Variants of a minibinder against bacteriohemerythrin

The target was bacteriohemerythrin from Pseudomonas aeruginosa.

Target sequence: MAHLVWQDDLNTGIQVIDNQHKRIVEMINHLHDAQQGKEHAAIAEVIEELVDYTLSHFAFEETLMEDAGYQFSRAHKKIHELFIRRVSEYRVRFQAGEDVGDELKGLLSRWLFNHIRNDDAGYVDAVRHSMSELVKDKSEGGWLSRSMKRFFG

Starting binder sequence: MRELLEEFYSAARKRGVSEELIDFHRDAATKAIFRGEPATDEVMEEFNRLAENVSPDVASIMFWFIFVKATEDEMREFIEFLQ

Here is the predicted structure of the unmutated complex.
Amino acid sequence: MAHLVWQDDLNTGIQVIDNQHKRIVEMINHLHDAQQGKEHAAIAEVIEELVDYTLSHFAFEETLMEDAGYQFSRAHKKIHELFIRRVSEYRVRFQAGEDVGDELKGLLSRWLFNHIRNDDAGYVDAVRHSMSELVKDKSEGGWLSRSMKRFFG
Amino acid sequence: MRELLEEFYSAARKRGVSEELIDFHRDAATKAIFRGEPATDEVMEEFNRLAENVSPDVASIMFWFIFVKATEDEMREFIEFLQ
């Protein structure tokens, strides 16, 4: 399977979200490269980084959706929960010695682009409006920087 | 598992999913889940076309069934979620 290529229609227009999505695509491509080298320790490191980053990304995204009152945030969280369970199962199988890299990359590549195009795009208007209101509330100064530190550390 | 799939379609109908999309989805899900036949990019394109006006929550769940291959437990969770 070839590297995933970023396509402009994946951009939500919320720069912090678009950067996080691009980072995930980079990690999927890194997993592909690690699989070609077939070194267990390299693959394990990429899987752990991917899981950790995706968890932080989903938590950040869910907070934005909930704060914005996005109508379908509950369903979005459910799909995130299920994705995390599947990736965690792949991690366990890998730790037990199973070769899961192609399977995991397949899940990520088929699901991720569809999720961004069809699910994440749905929250854009609500989240942009909510972020605009936060800029008007001076008690929220530096909110984006603090949120990034909170979820990504 | 086939009974759970039909129960899901009952819930989907109540959410306004067309019989055309249900028939398409049943065929694709049967192939993916019960026959081990991976869904193609052409199936994905047709699914997205048919689901264009379906509410995002239902569409995301239906996508999961075919392209991630829903487990029996996940089907039960989805049925409960739609109700």

All structures and effects on binding described here were computed with a predictive model, and none was measured.

The first design introduced Trp64Val into helix 4 of the starting binder, which served as the initial reference. By the model, it was less likely to bind. The tryptophan had lain against target residues Ile79, Leu82, Phe83, Arg86 and Trp111, a largely hydrophobic helical surface. Valine no longer reached the target's Phe83 or Arg86, and was probably too small to cover this patch.

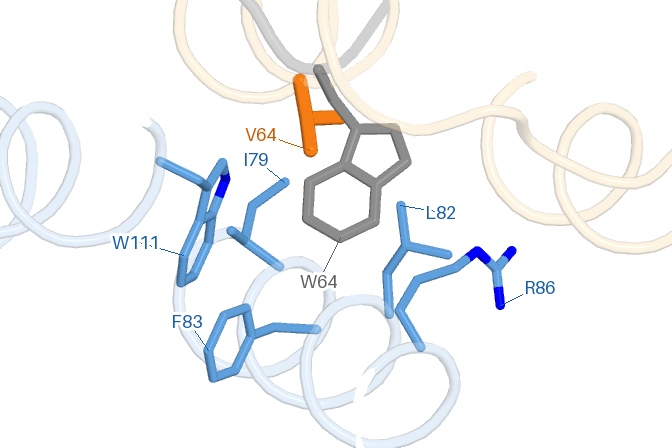
Trp64Val, with the old side chain in gray, the new one in orange, and target residues Ile79, Leu82, Phe83, Arg86 and Trp111 in blue. In every panel, a dashed line is a polar contact in that particular model; the text counts only contacts that most of the models share.

Val68Gln, one turn along the same helix, also lowered the predicted likelihood of binding. Like valine, glutamine touched target Leu107 and Trp111 and kept a backbone hydrogen bond to target Arg86. Contacts were lost elsewhere, including the hydrogen bond from binder Ser60 to target Asp119. A polar amide may have been poorly suited to such nonpolar neighbors.

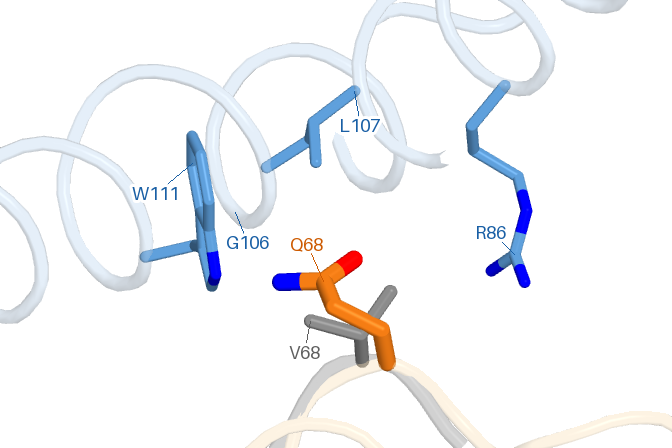
Val68Gln beside target Arg86, Gly106, Leu107 and Trp111.

With Val68Met, the model found binding more likely, and this design became the reference. The target partners were still Arg86, Leu107 and Trp111, so the contacts alone did not explain the gain. Methionine, longer and more flexible than valine and less polar than glutamine, plausibly fitted the same surface more closely.

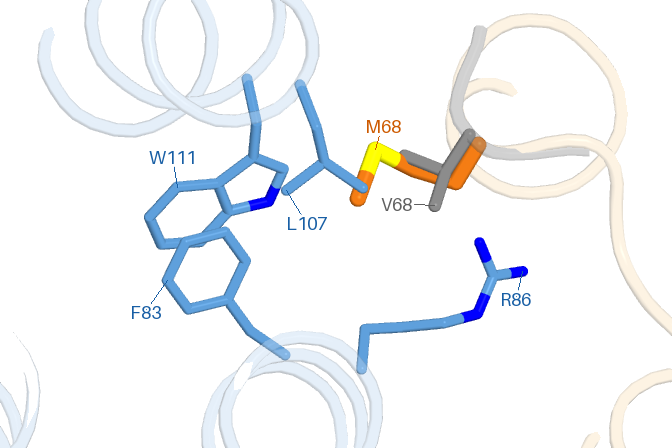
Val68Met among target Phe83, Arg86, Leu107 and Trp111.

Trp64Phe, made on the Met68 reference, left the design far less likely to bind in the model. Phenylalanine held on to target Ile79, Leu82 and Arg86 but missed Phe83 and Trp111, and the backbone hydrogen bond from binder Lys69 to target Arg86 disappeared. A new salt bridge between binder Asp41 and target Arg110 did not compensate. An aromatic ring smaller than indole was apparently insufficient.

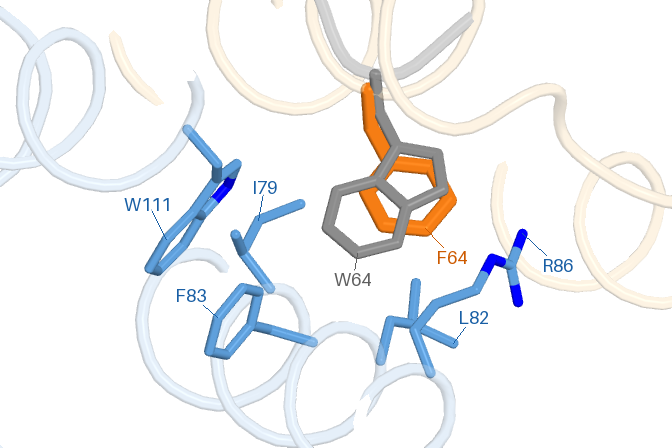
Trp64Phe with target Ile79, Leu82, Phe83, Arg86 and Trp111.

The next design combined Asp57Tyr with Trp64Val, and binding was predicted to be far less likely. Asp57, in binder helix 4, had rested against Phe72 in a target loop. The model could not place the double mutant reliably, so its contacts could not be interpreted. Valine at position 64 had already been unfavorable, but the tyrosine's own effect remained unknown.

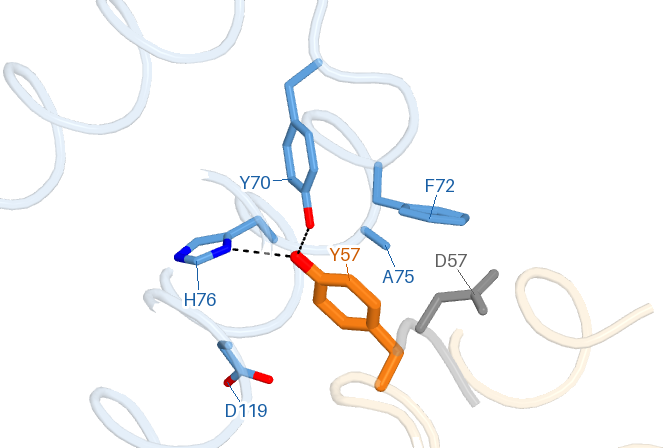
Asp57Tyr shown with target Tyr70, Phe72, Ala75, His76 and Asp119.

Trp64Tyr brought a large fall in the modelled likelihood of binding. Tyrosine touched target Ile79 and Leu82 and formed a hydrogen bond to the backbone of the latter, but gave up target Phe83, Arg86 and Trp111. The added polar bond seemed a poor exchange for the broad face of tryptophan.

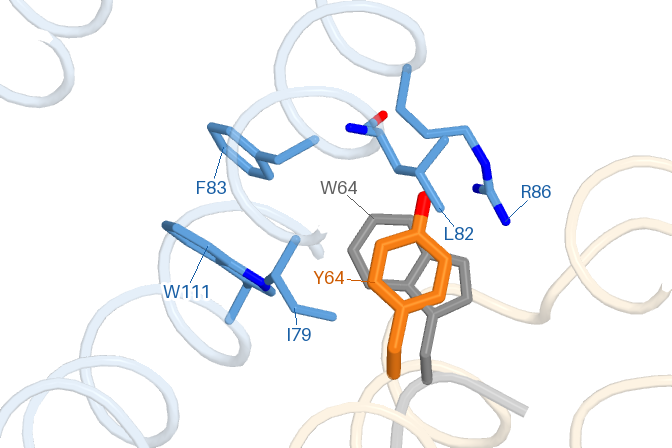
Trp64Tyr against target Ile79, Leu82, Phe83, Arg86 and Trp111.

Pro56Met, at the beginning of helix 4, left predicted binding about as likely as before and was not kept. Methionine preserved the proline's contact with target Phe72 and extended to target Asp119, while binder Glu74 lost touch with target Leu82. Placing a nonpolar chain beside a carboxylate probably offered little.

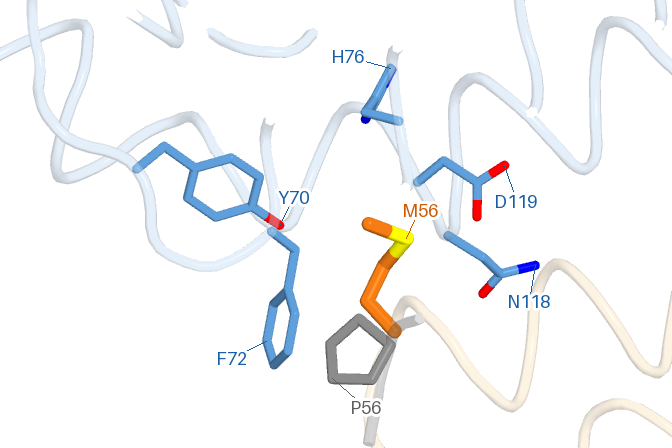
Pro56Met near target Tyr70, Phe72, His76, Asn118 and Asp119.

Lys69Gly and Phe78Leu were made together, giving a design that the model judged slightly more likely to bind. Both passed into the reference. In the loop after helix 4, glycine retained the hydrogen bond to target Arg86, which came from the backbone and needed no side chain. In helix 5, leucine stayed against target Leu82 but lost the phenylalanine's contact with target Ile79. These contacts gave no clear reason for the small gain, and neither mutation could be credited separately.

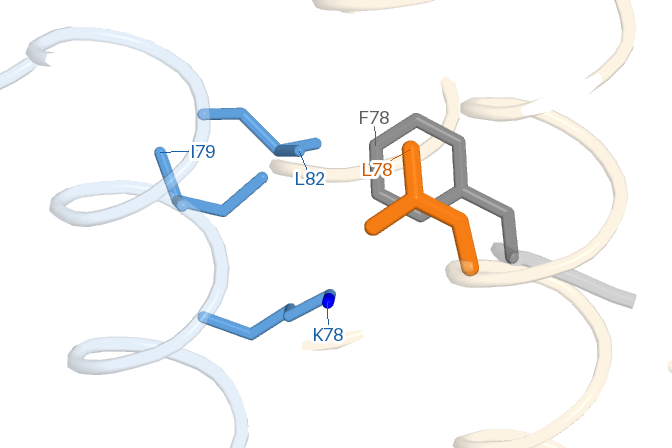
Phe78Leu beside target Lys78, Ile79 and Leu82.

Ser60Lys, in helix 4, made no appreciable difference to the computed likelihood of binding, and serine stayed. Its hydrogen bond to target Asp119 had been replaced by a salt bridge, and the lysine also touched target Ala75, although binder Met68 lost contact with target Trp111. The cost of desolvating and ordering a lysine may have offset the attraction between the charges.

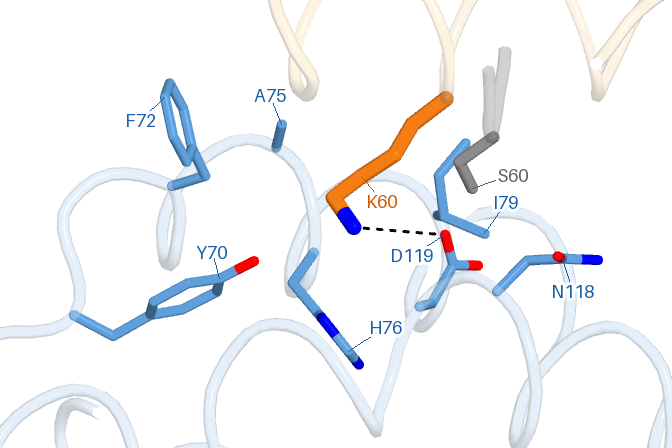
Ser60Lys with nearby target residues including Ala75, His76, Ile79 and Asp119.

Phe63Arg, also in helix 4, made the design more likely to bind by the model and was carried forward. In the reference, phenylalanine had leaned on target Asn114. Arginine instead lay along target Asn118, hydrogen-bonded to its backbone and formed a salt bridge with target Asp119. This polar, acidic stretch of helix appeared to suit a hydrogen-bond donor better than a phenyl ring.

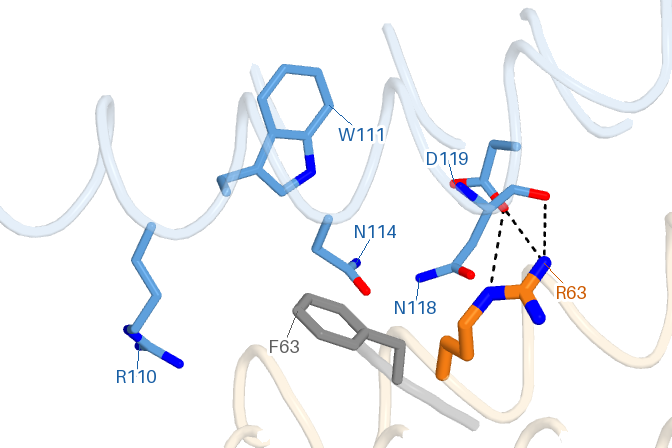
Phe63Arg with target Arg110, Trp111, Asn114, Asn118 and Asp119.

On the new reference, the loop mutation Pro38Tyr left the modelled chance of binding essentially unchanged and was not retained. Both residues touched target Arg110, so the larger ring found no new partner. Elsewhere, binder Phe67 gained contact with target Trp111, while binder Arg63 lost its hydrogen bond to the backbone of target Asn118.

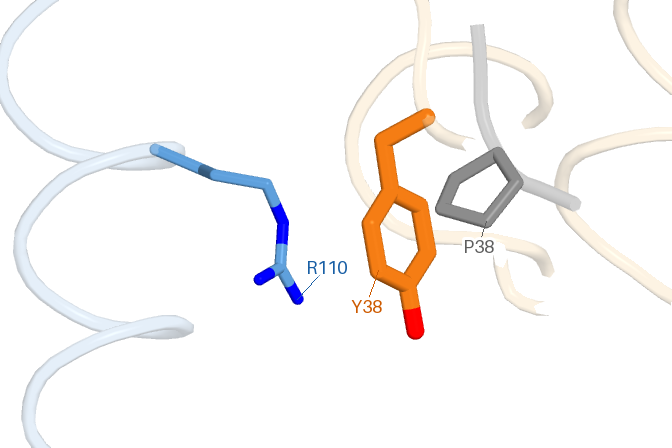
Pro38Tyr next to target Arg110.

The Ser60Leu design was predicted to be about as likely to bind as the reference, which remained in place. Leucine gave up the hydrogen bond to target Asp119 and settled against target Ala75, His76, Ile79 and Asp119. The wider contact may have roughly balanced the loss of that bond and of one between the backbone of binder Phe67 and target Arg110.

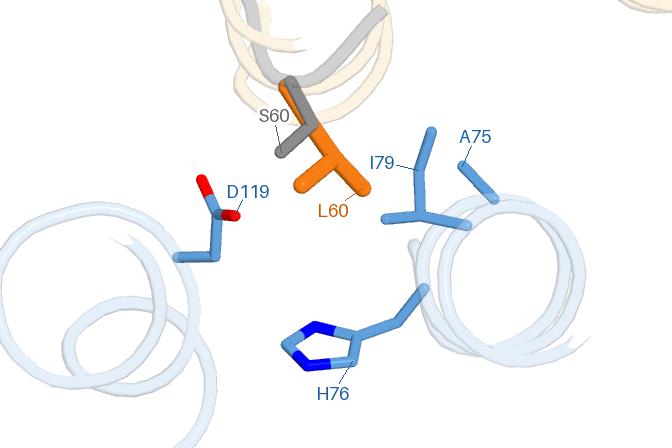
Ser60Leu among target Ala75, His76, Ile79 and Asp119.

Pairing Trp64Met with Glu77Tyr made binding far less likely, according to the model. Methionine reached target Ile79 and Leu82 but not Phe83 or Arg86. In helix 5, tyrosine replaced the glutamate's salt bridges to target Lys78 and Arg85 with a hydrogen bond to Lys78. Either loss could have mattered, although the result agreed with the other replacements of binder Trp64.

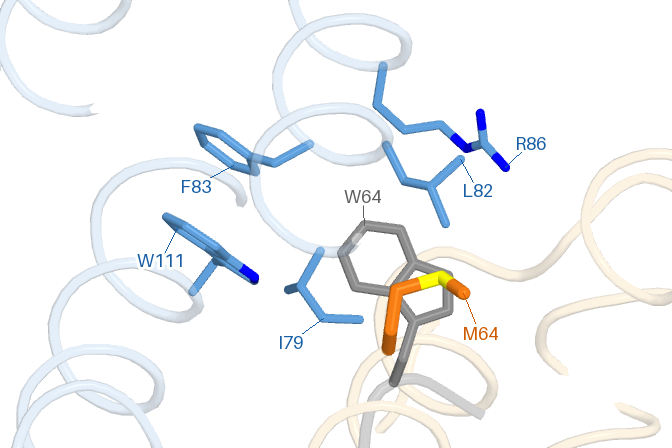
Trp64Met with target Ile79, Leu82, Phe83, Arg86 and Trp111.

Phe67Ile, in helix 4, slightly raised the predicted likelihood of binding and entered the reference. Isoleucine kept the backbone hydrogen bond to target Arg110 and the contacts with target Arg110 and Asn114. Nearby, binder Trp64 regained contact with target Trp111, and binder Met68 exchanged target Phe83 for Arg86. The benefit may therefore have been indirect, with a smaller side chain letting its neighbors settle.

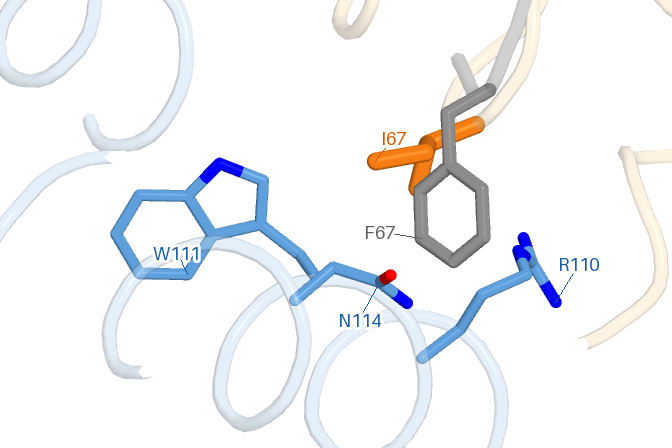
Phe67Ile beside target Arg110, Trp111 and Asn114.

After Arg63Gln, the model rated binding about equally likely, and arginine was retained. Glutamine could not form the salt bridge, but it hydrogen-bonded to target Asn118 and Asp119. This suggested that the earlier gain at position 63 owed more to polar pairing than to positive charge itself.

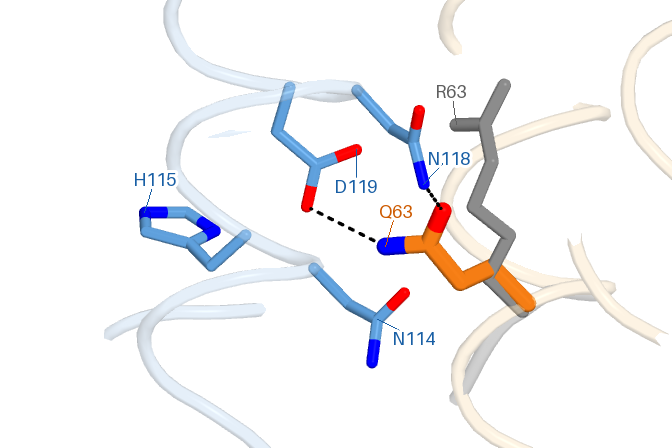
Arg63Gln with target Asn114, His115, Asn118 and Asp119.

Met68Trp gave a design less likely to bind by the model. Tryptophan touched target Gly106 and Leu107 but lost the methionine's contacts with target Arg86 and Trp111, including the backbone hydrogen bond to Arg86. The adjacent binder Ile67 also lost its hold on target Arg110. The rigid indole was probably too bulky for the space that methionine had occupied.

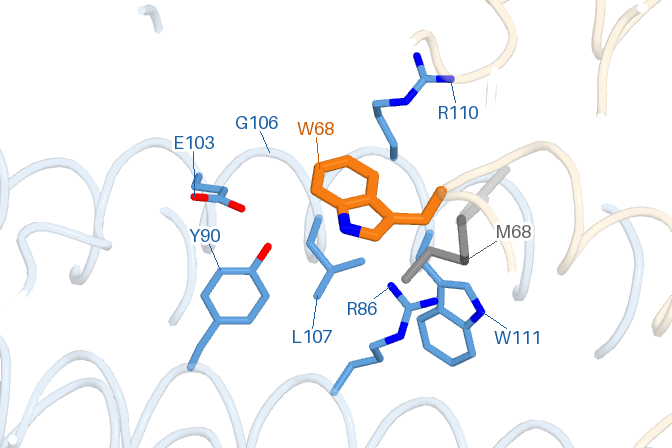
Met68Trp with target residues including Arg86, Gly106, Leu107, Arg110 and Trp111.

Pro38Tyr together with Ser60Ile produced no clear change in the predicted likelihood of binding, and neither was kept. Tyrosine again touched only target Arg110. Isoleucine traded the serine's hydrogen bond for contact with target His76, Ile79 and Asp119, consistent with the tolerance already seen at both positions.

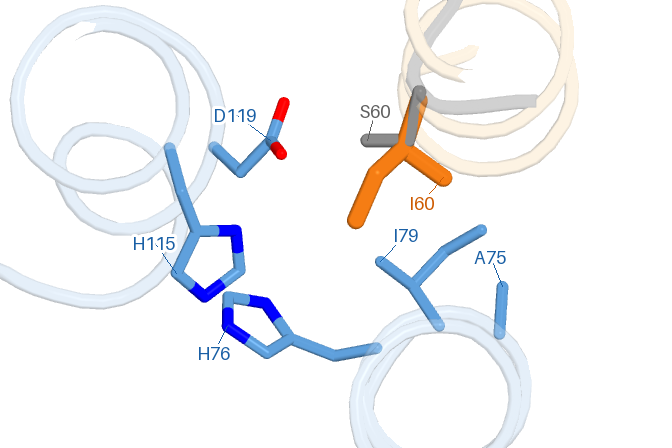
Ser60Ile near target Ala75, His76, Ile79, His115 and Asp119.

The best design overall carried Phe63Arg, Phe67Ile, Val68Met, Lys69Gly and Phe78Leu. By the model it was far more likely to bind than the starting binder, and its interface was predicted with confidence.

Final binder sequence: MRELLEEFYSAARKRGVSEELIDFHRDAATKAIFRGEPATDEVMEEFNRLAENVSPDVASIMRWFIIMGATEDEMRELIEFLQ

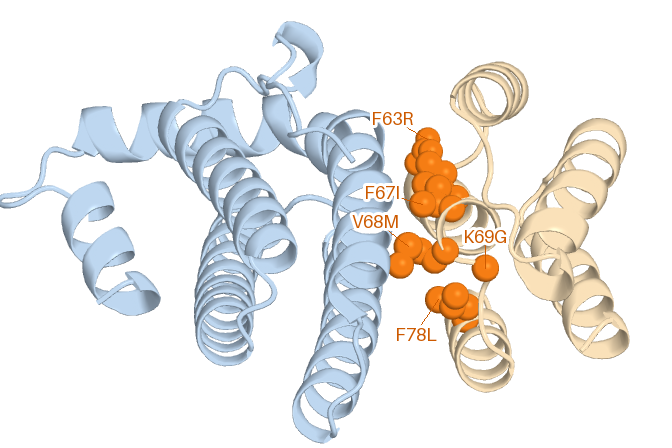
The whole final complex, with the target in pale blue, the binder in pale orange and the side chains that differ from the start as orange spheres.

The predictions favored an interface centered on binder helix 4, with tryptophan at position 64 spanning target Ile79, Leu82, Phe83, Arg86 and Trp111. Position 68 did best with flexible, nonpolar methionine against target Leu107 and Trp111, and position 63 with a polar donor, arginine or glutamine, facing target Asn118 and Asp119. Isoleucine at 67 was slightly preferred, as was the combination of glycine at 69 and leucine at 78. In helix 5, the best design kept salt bridges from Glu74 to target Arg86 and from Glu77 to target Lys78 and Arg85, though their value was not tested separately. Binder positions 38, 56 and 60 accepted the larger side chains tried without benefit. The predictions argued against glutamine or bulky tryptophan at 68 and, most strongly, against replacing the tryptophan at 64 with a smaller side chain, even an aromatic one.